Minibinder variants against a HEPN domain-containing protein from Sulfolobales

Target, the HEPN domain-containing protein (possibly a single domain of it): MIPPKFREYSKAFLNIAKKDNIRAKRALELKDYPECLFYSQQSVEKSVKAMLEVKLIYKKEHDIIADASNNLQDLGNELDVVLNALDYLSGAWNISRYPFFNGNNITTPEEFVTEEMCKEGIKYSDEVIEIAENYLRKHGVI

Starting minibinder, 65 residues: MTPEETLAKARRDFEKADSEASFKVYAARNDGGVTMEELRQAIATRAKTHVAFLKGQRNIEAALQ

Computed backbone of the complex, before any changes:
Amino acid sequence: MIPPKFREYSKAFLNIAKKDNIRAKRALELKDYPECLFYSQQSVEKSVKAMLEVKLIYKKEHDIIADASNNLQDLGNELDVVLNALDYLSGAWNISRYPFFNGNNITTPEEFVTEEMCKEGIKYSDEVIEIAENYLRKHGVI
Amino acid sequence: MTPEETLAKARRDFEKADSEASFKVYAARNDGGVTMEELRQAIATRAKTHVAFLKGQRNIEAALQ
């Protein structure tokens, strides 16, 4: 049986991940693509943290991707889906959140983040939430 | 391929993709000459190769247990 403290944190992270998923979808409707990408990334990250709580991972590690890879192997083939979503969204957000120079022109987050990126980010968020939800059910958290 | 050869290739692929993405970020921020699509593709390639590398590591660790 998973200790109550870890169960409560696991549920909390999953609930916040679902709220961030809703925020991403609302941002897409408003064509706020940077915000959509940000909340998609946050949703995936919190979904993974919810699963790591099931494995009693409560200490902040240097790299959440490494933590997931090393501790969530019981996800089987779904682990690769989770890791790809984590890595891609973190990379895309890290680059897109700053303006940057391209020759004599500045590229803004609104110019870099496309509607297609947002739809893909929401797709990743939807998939990882479902994986996390099933994982928490398997382990009796929900 | 052996698990060791698969891991070695996956490591090289990831290190190459990681260097490519880092270079393209640097170029985009300093001298230009990198399109937004090239940068987005580099991020995606890095993610895919990273996942393959991590999987290779797990497969080696499992074989040792």
């Amino acid at each position: 049986m998973i200790p109550p403290k870890f169960r409560e944190y696991s549920k909390a992270f999953l609930n916040i991940a679902k709220k961030d998923n809703i925020r991403a979808k609302r941002a897409l409707e408003l064509k706020d693509y940077p915000e959509c990408l940000f909340y998609s990334q946050q949703s995936v990250e919190k979904s993974v943290k919810a699963m790591l709580e099931v494995k009693l991972i409560y200490k902040k590690e240097h790299d959440i991707i490494a933590d997931a890879s090393n501790n969530l192997q019981d996800l089987g083939n779904e682990l690769d889906v989770v890791l790809n979503a984590l890595d891609y969204l973190s990379g895309a957000w890290n680059i897109s959140r700053y303006p940057f120079f391209n020759g004599n022109n500045i590229t803004t987050p609104e110019e870099f983040v496309t509607e297609e990126m947002c739809k893909e980010g929401i797709k990743y968020s939807d998939e990882v939430i479902e994986i996390a939800e099933n994982y928490l059910r398997k382990h009796g958290v929900i | 391929m052996t698990p060791e050869e698969t891991l070695a290739k996956a490591r090289r692929d990831f290190e190459k993709a990681d260097s490519e993405a880092s270079f393209k970020v640097y170029a985009a921020r300093n001298d230009g000459g990198v399109t937004m699509e090239e940068l987005r593709q580099a991020i995606a390639t890095r993610a895919k190769t990273h996942v393959a590398f991590l999987k290779g590591q797990r497969n080696i660790e499992a074989a040792l247990q």

The site combined a helical face of the target with a hydrophobic patch formed by its Ile95, Phe100 and Phe112. The binder's second helix ran from that patch, past target Tyr88 and Asp87, to target Asp80 and Ser69. Its first helix met only the patch. All structures and outcomes here were computed, and none was measured in an experiment. Each step made several swaps in the reference, meaning the best design up to that point, and was compared with it.

Step 1. With A28L/K48M in the binder, the complex was predicted to be about as stable as before. Leu28, in the first helix, rested against target Phe100 as alanine had. Met48, in the second, only grazed target Asn84, like the lysine it replaced. The more hydrophobic side chains found no new partner, and neither swap was kept.

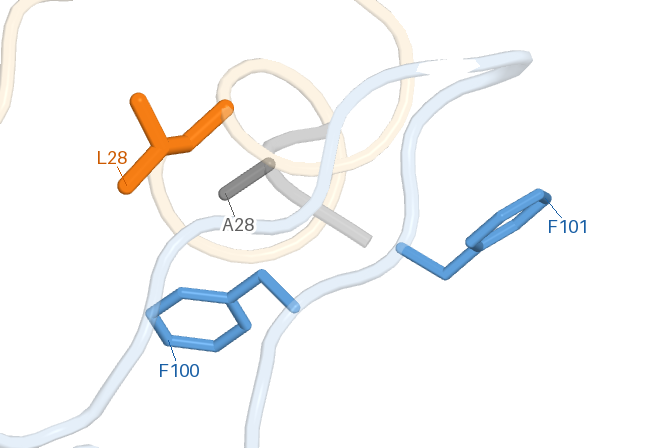
A28L beside target Phe100 and Phe101, with the old side chain in gray, the new one in orange and target residues in blue. Each close-up shows one of several predicted models, with close polar atoms joined by dashes; the text follows the consensus of the predictions, so the two can differ.

Step 2. According to the model, R29Y/D31V probably raised affinity by a large margin. In the first helix, Tyr29 took over the arginine's contact with target Phe100, while Val31 brushed target Asn102 and Gly103, where aspartate had brushed only the glycine. An aromatic ring may suit Phe100, and shedding charges beside a hydrophobic patch may ease burial, but the effects of the swaps were not separated. This variant became the reference.

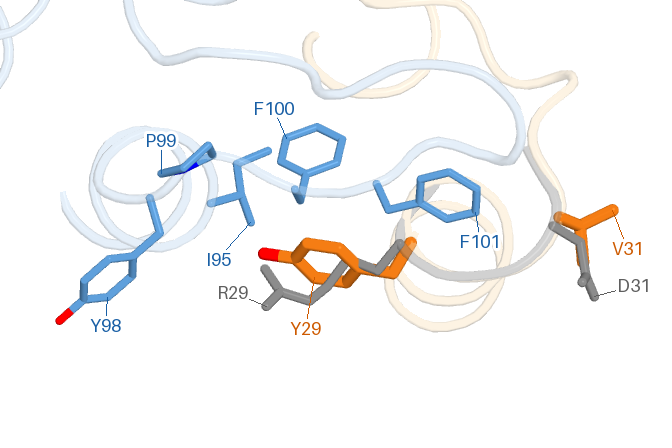
R29Y/D31V with target Ile95, Tyr98, Pro99, Phe100 and Phe101.

Step 3. For G32Q/M36H/R58K, the predicted call was much weaker binding. The variant could not be placed reliably, so only the old contacts were available. Gly32, in the binder's loop, had lain near target Asn102 and Gly103, and Met36 against target Phe112. Binder Arg58 had hydrogen-bonded to target Ser69, leaned on Gln73 and Leu79, and paired with Asp80. Lysine may be unable to reproduce that network, though a stiffer loop or a polar residue at 36 could also have hurt. The reference stayed.

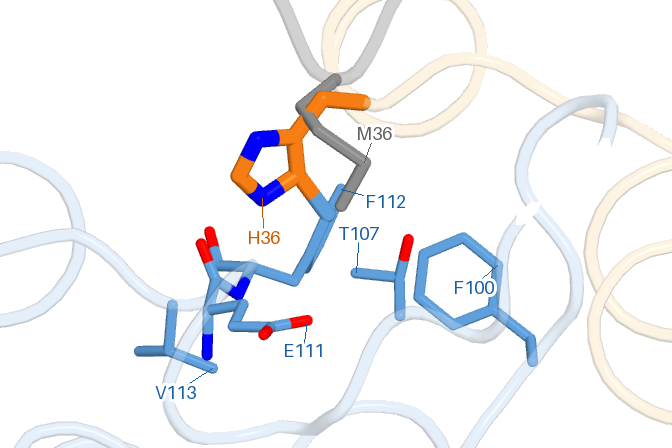
M36H with target Phe100, Thr107, Glu111, Phe112 and Val113.

Step 4. Following A28L/R40Q, the target was expected to be bound less well than by the reference. Leu28 lost the alanine's contact with target Phe100. In the second helix, Gln40 stayed against target Met117 and added a hydrogen bond to Tyr88, and binder His50 gained contact with target Ile65. This mix of gains and losses did not clearly explain the decline, although the arginine's charge or reach may have mattered. Both swaps were dropped.

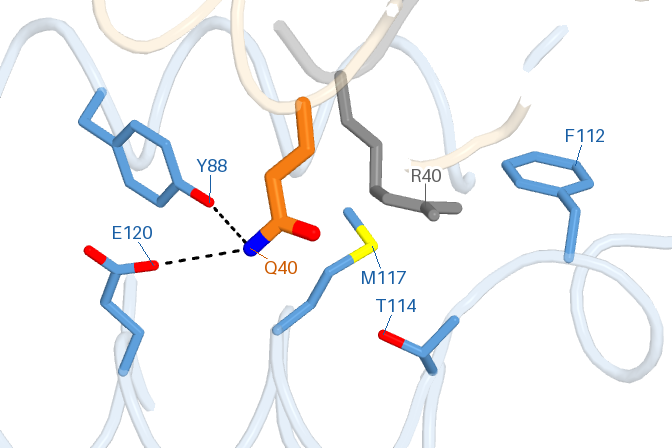
R40Q among target Tyr88, Phe112, Thr114, Met117 and Glu120.

Step 5. For the K55R/I60V variant, computed affinity improved. Arg55, late in the second helix, kept the salt bridge that lysine had made with target Asp80, and position 60 had no lasting target contact before or after. Arginine's flat guanidinium group can engage both oxygens of a carboxylate, which might explain the gain, but an indirect effect of Val60 could not be excluded. Both swaps entered the reference.

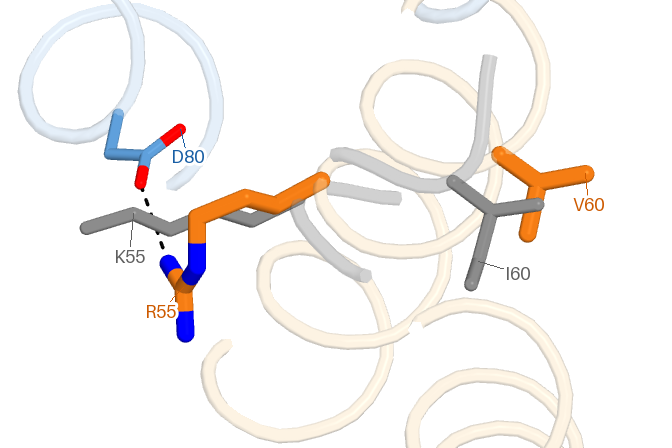
K55R/I60V with target Asp80.

Step 6. The modelled affinity of A21L/A28L/Y29R seemed about the same as that of the reference. Along the first helix, Leu21 reached target Ile95, which alanine had not, Leu28 firmed up a faint contact with target Phe100, and Arg29 stayed on that ring. Binder Met36 and Leu39 gained target Thr107 and Phe112, respectively. Binder Arg40 hydrogen-bonded to the Phe112 backbone but gave up the contact with target Tyr88 and the salt bridge with Glu120 that it had in the reference. Gains and losses may have cancelled, and nothing was carried forward.

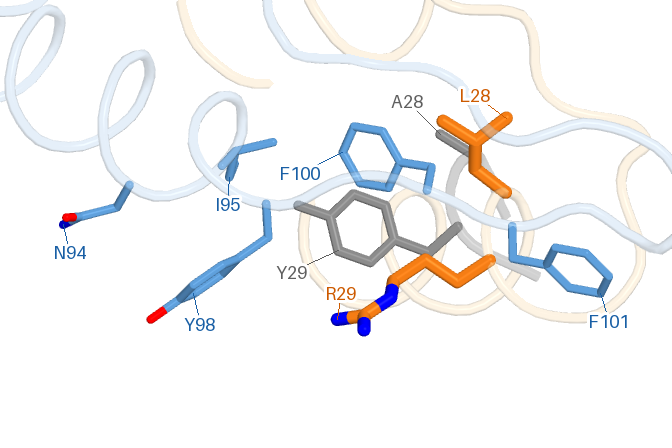
A28L/Y29R with target Asn94, Ile95, Tyr98, Phe100 and Phe101.

Step 7. With A28L/Y29R in the binder, the complex was predicted to be less stable. Both new side chains lay against target Phe100, and the backbone of Arg29 hydrogen-bonded to that of target Phe101, so the contacts offered no evident cause. The variant differed from step 6 only in lacking Leu21, which suggested that this leucine had offset the cost of the pair. The reference was unchanged.

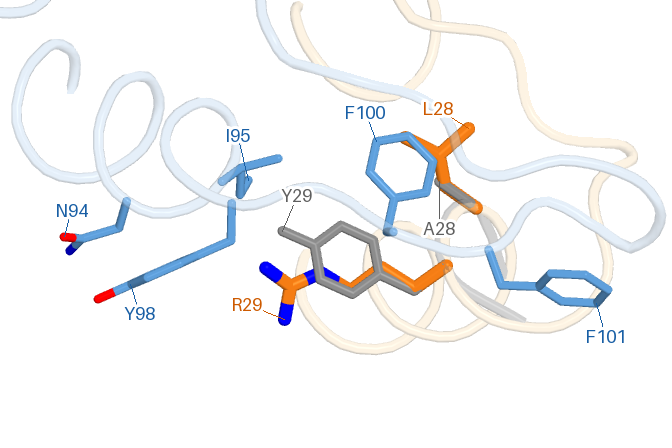
A28L/Y29R near target Asn94, Ile95, Tyr98, Phe100 and Phe101.

Step 8. According to the model, Y29L/A47L probably lowered affinity sharply. No dependable binding arrangement emerged. Tyr29 had rested on target Phe100, and Ala47, midway along the second helix, against target Asp87 and Tyr88. Leucine may be too bulky where the helices approach so closely, but the loss of the ring at 29 could also have contributed. Neither swap was kept.

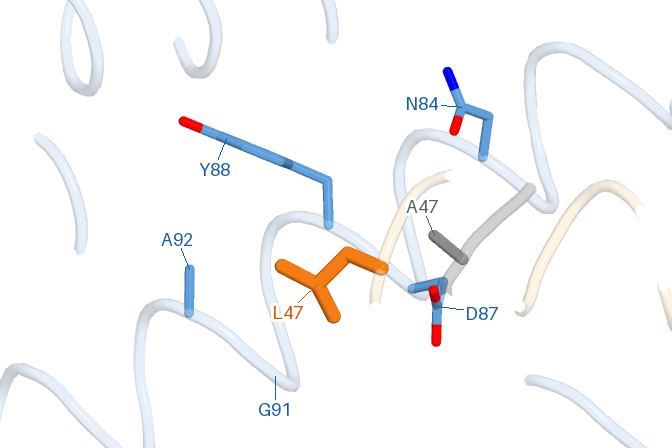
A47L with target Asn84, Asp87, Tyr88, Gly91 and Ala92.

Step 9. For R40Q/L54V, the predicted call was greatly reduced binding, and the binder's position was left uncertain. Arg40 had touched target Tyr88 and Met117 and formed a salt bridge with Glu120, which neutral glutamine cannot make. Leu54 had met target Ser69, and valine is both shorter and less favorable in a helix. R40Q had also been part of the decline in step 4, though it was never tried alone. The reference stayed.

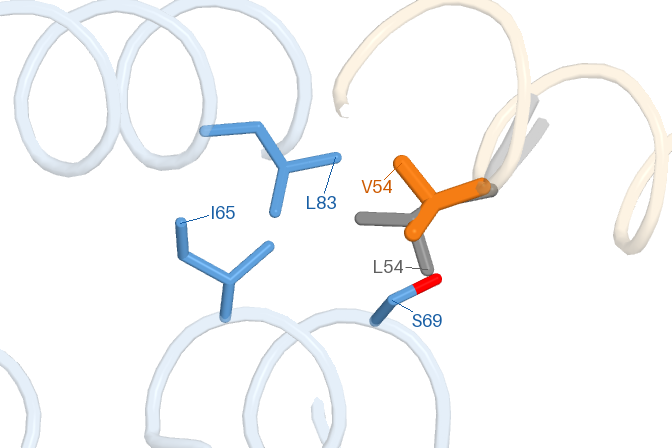
L54V with target Ile65, Ser69 and Leu83.

Step 10. Following F23S/A28L/L39V, the target was expected to be bound about as well as by the reference. Position 23 made no lasting target contact with either side chain. Leu28 settled onto target Phe100, while the shorter Val39, early in the second helix, only skimmed target Ile95, which leucine had pressed against. A small gain may have balanced a small loss. The swaps were not retained.

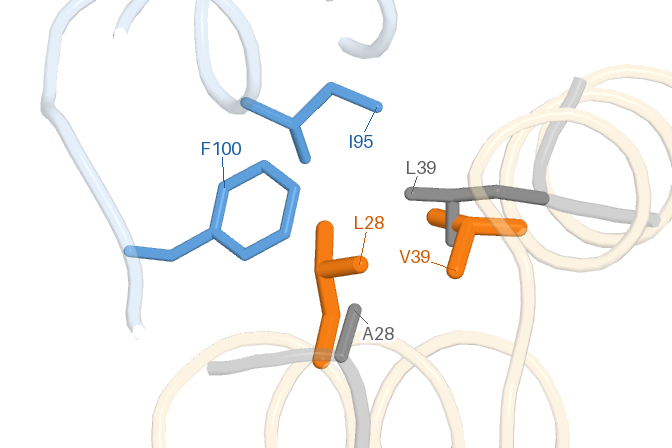
A28L/L39V with target Ile95 and Phe100.

Step 11. For the Y29L/V51N variant, computed affinity fell steeply, and no trustworthy complex was obtained. Val51, in the second helix, had nestled among target Asp80, Leu83 and Asn84. Asparagine would put a polar amide there, possibly without partners to make up for lost water. As in step 8, however, the binder also lost the tyrosine that lay on target Phe100, so Y29L might have driven both results. The variant was set aside.

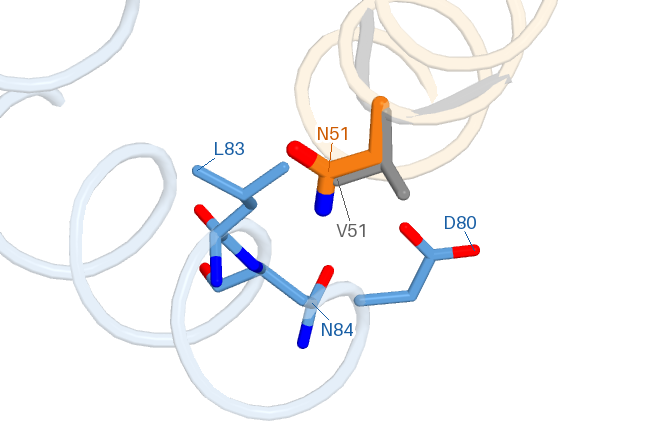
V51N, laid onto the earlier design's pose, with target Asp80, Leu83 and Asn84.

Step 12. The modelled affinity of A28L/Y29R/L39V appeared level with that of the reference. Leu28 touched target Phe100 and Phe112, Arg29 stayed on Phe100 and hydrogen-bonded to the backbone of target Ile95, and Val39 drew back to a slight contact with Ile95. Only L39V distinguished this variant from step 7, so valine seemed helpful in this setting, perhaps by giving its neighbors room to settle. The reference did not change.

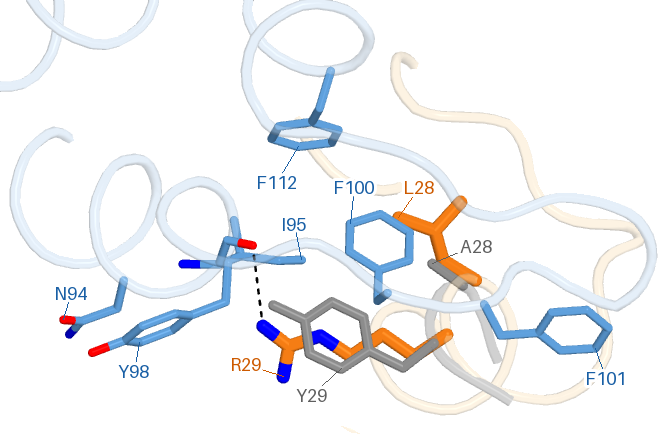
A28L/Y29R with target Ile95, Tyr98, Phe100, Phe101 and Phe112.

Step 13. With L39V/R55H in the binder, the complex was predicted to be far less stable. Val39 remained on target Ile95. His55 touched and hydrogen-bonded to target Asp80, but the salt bridge was gone. Binder Tyr29 gained target Tyr98, while Arg40 lost target Tyr88 and Glu120. Since Val39 had been tolerated in steps 10 and 12, the likelier cause was the shorter, mostly neutral histidine facing an acidic residue. Both swaps were dropped.

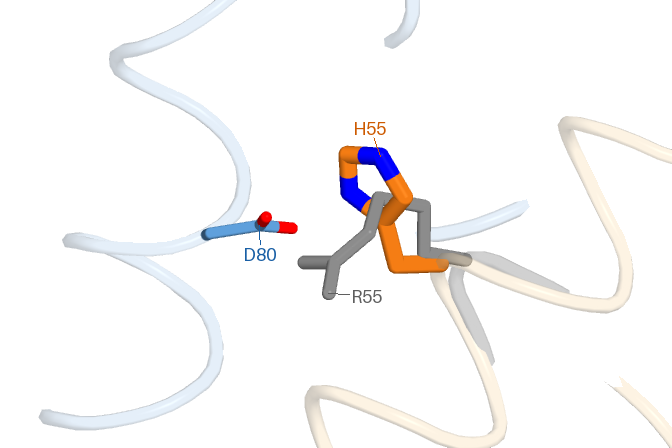
R55H beside target Asp80.

Step 14. According to the model, V25A/H50T probably reduced affinity. Ala25 grazed target Ile95 as valine had, and Thr50 kept the histidine's contact and hydrogen bond with target Asp87. Binder Leu54 even gained target Leu83, so the contacts left the result unexplained. Both replacements were smaller and may simply have buried less surface. The reference was retained.

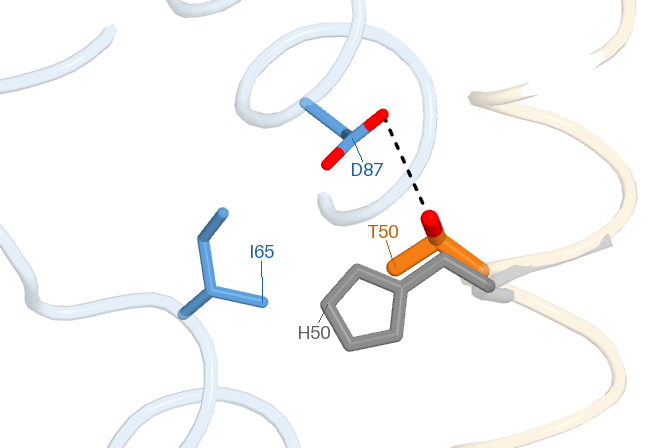
H50T with target Ile65 and Asp87.

Step 15. For I43Y/V51I, the predicted call was much poorer binding, with no reliable placement on the target. Both positions lay on the contact face of the second helix, Ile43 against target Tyr88, Gly91 and Ile95, and Val51 against target Asp80, Leu83 and Asn84. Tyrosine may have overfilled the hollow above Gly91, and the extra carbon at 51 may have added crowding. Neither swap was kept.

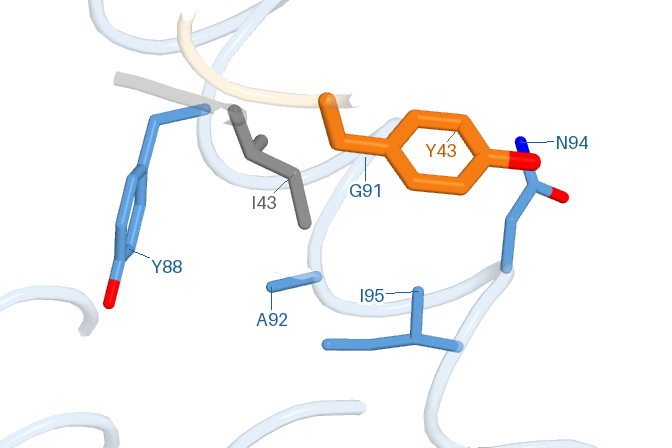
I43Y with target Tyr88, Gly91, Ala92, Asn94 and Ile95.

Step 16. Following A21L/A28L/L39V, the target was expected to be bound better than by the reference. Leu21 gained target Ile95, Val39 shifted from Ile95 to target Phe112, and Leu28 held no lasting contact. Binder Tyr29 and Met36 picked up target Thr107 and Glu111, respectively, and Arg40 traded target Tyr88 and Glu120 for a hydrogen bond to the Glu111 backbone. Leu21 may have covered Ile95 while the smaller Val39 let the interface resettle, a reading consistent with steps 6 and 12. This variant became the reference.

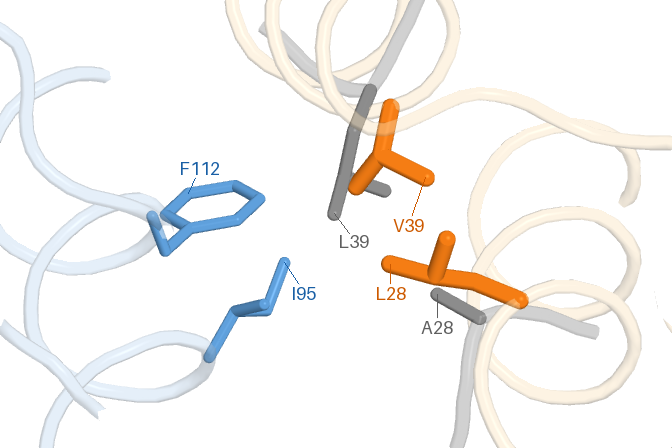
A28L/L39V with target Ile95 and Phe112.

The best design overall came from step 16. It carried A21L/A28L/R29Y/D31V/L39V/K55R/I60V, had a confidently modelled interface and was predicted to bind far better than the start.

Final sequence: MTPEETLAKARRDFEKADSELSFKVYALYNVGGVTMEEVRQAIATRAKTHVAFLRGQRNVEAALQ

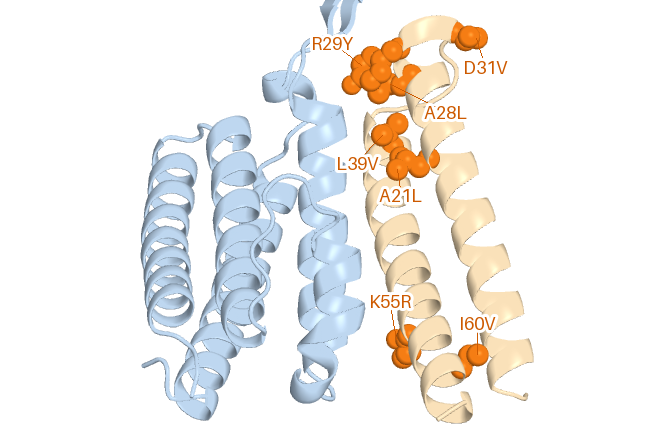
The whole final complex, with the target in pale blue, the binder in pale orange and side chains that differ from the start as orange spheres.

The predictions favored a binder that covered the target's hydrophobic patch with nonpolar and aromatic side chains: Leu21 and Val25 on target Ile95, Tyr29 on Phe100, and Met36 and Val39 on Phe112. Leucine at 28 showed no consistent benefit. In the middle of the second helix, the favored design fitted compact aliphatic residues to the target helix, with Ile43, Ala44 and Ala47 around target Tyr88, and Val51 by Leu83.

Around this core, the predictions favored long, positive side chains. Binder Arg55 and Arg58 paired with target Asp80, while Arg46, which was never varied, joined His50 at target Asp87. Binder Arg40 bonded to the backbone of target Glu111 and Phe112, and its salt bridge with Glu120 appeared dispensable.

The predictions disfavored variants with extra bulk at binder positions 43 or 47, asparagine or isoleucine at 51, leucine at 29, smaller residues at 25, 50 or 54, or the loss of arginine at 40, 55 or 58. Each of those swaps came with others, so these cautions about individual positions remained inferences.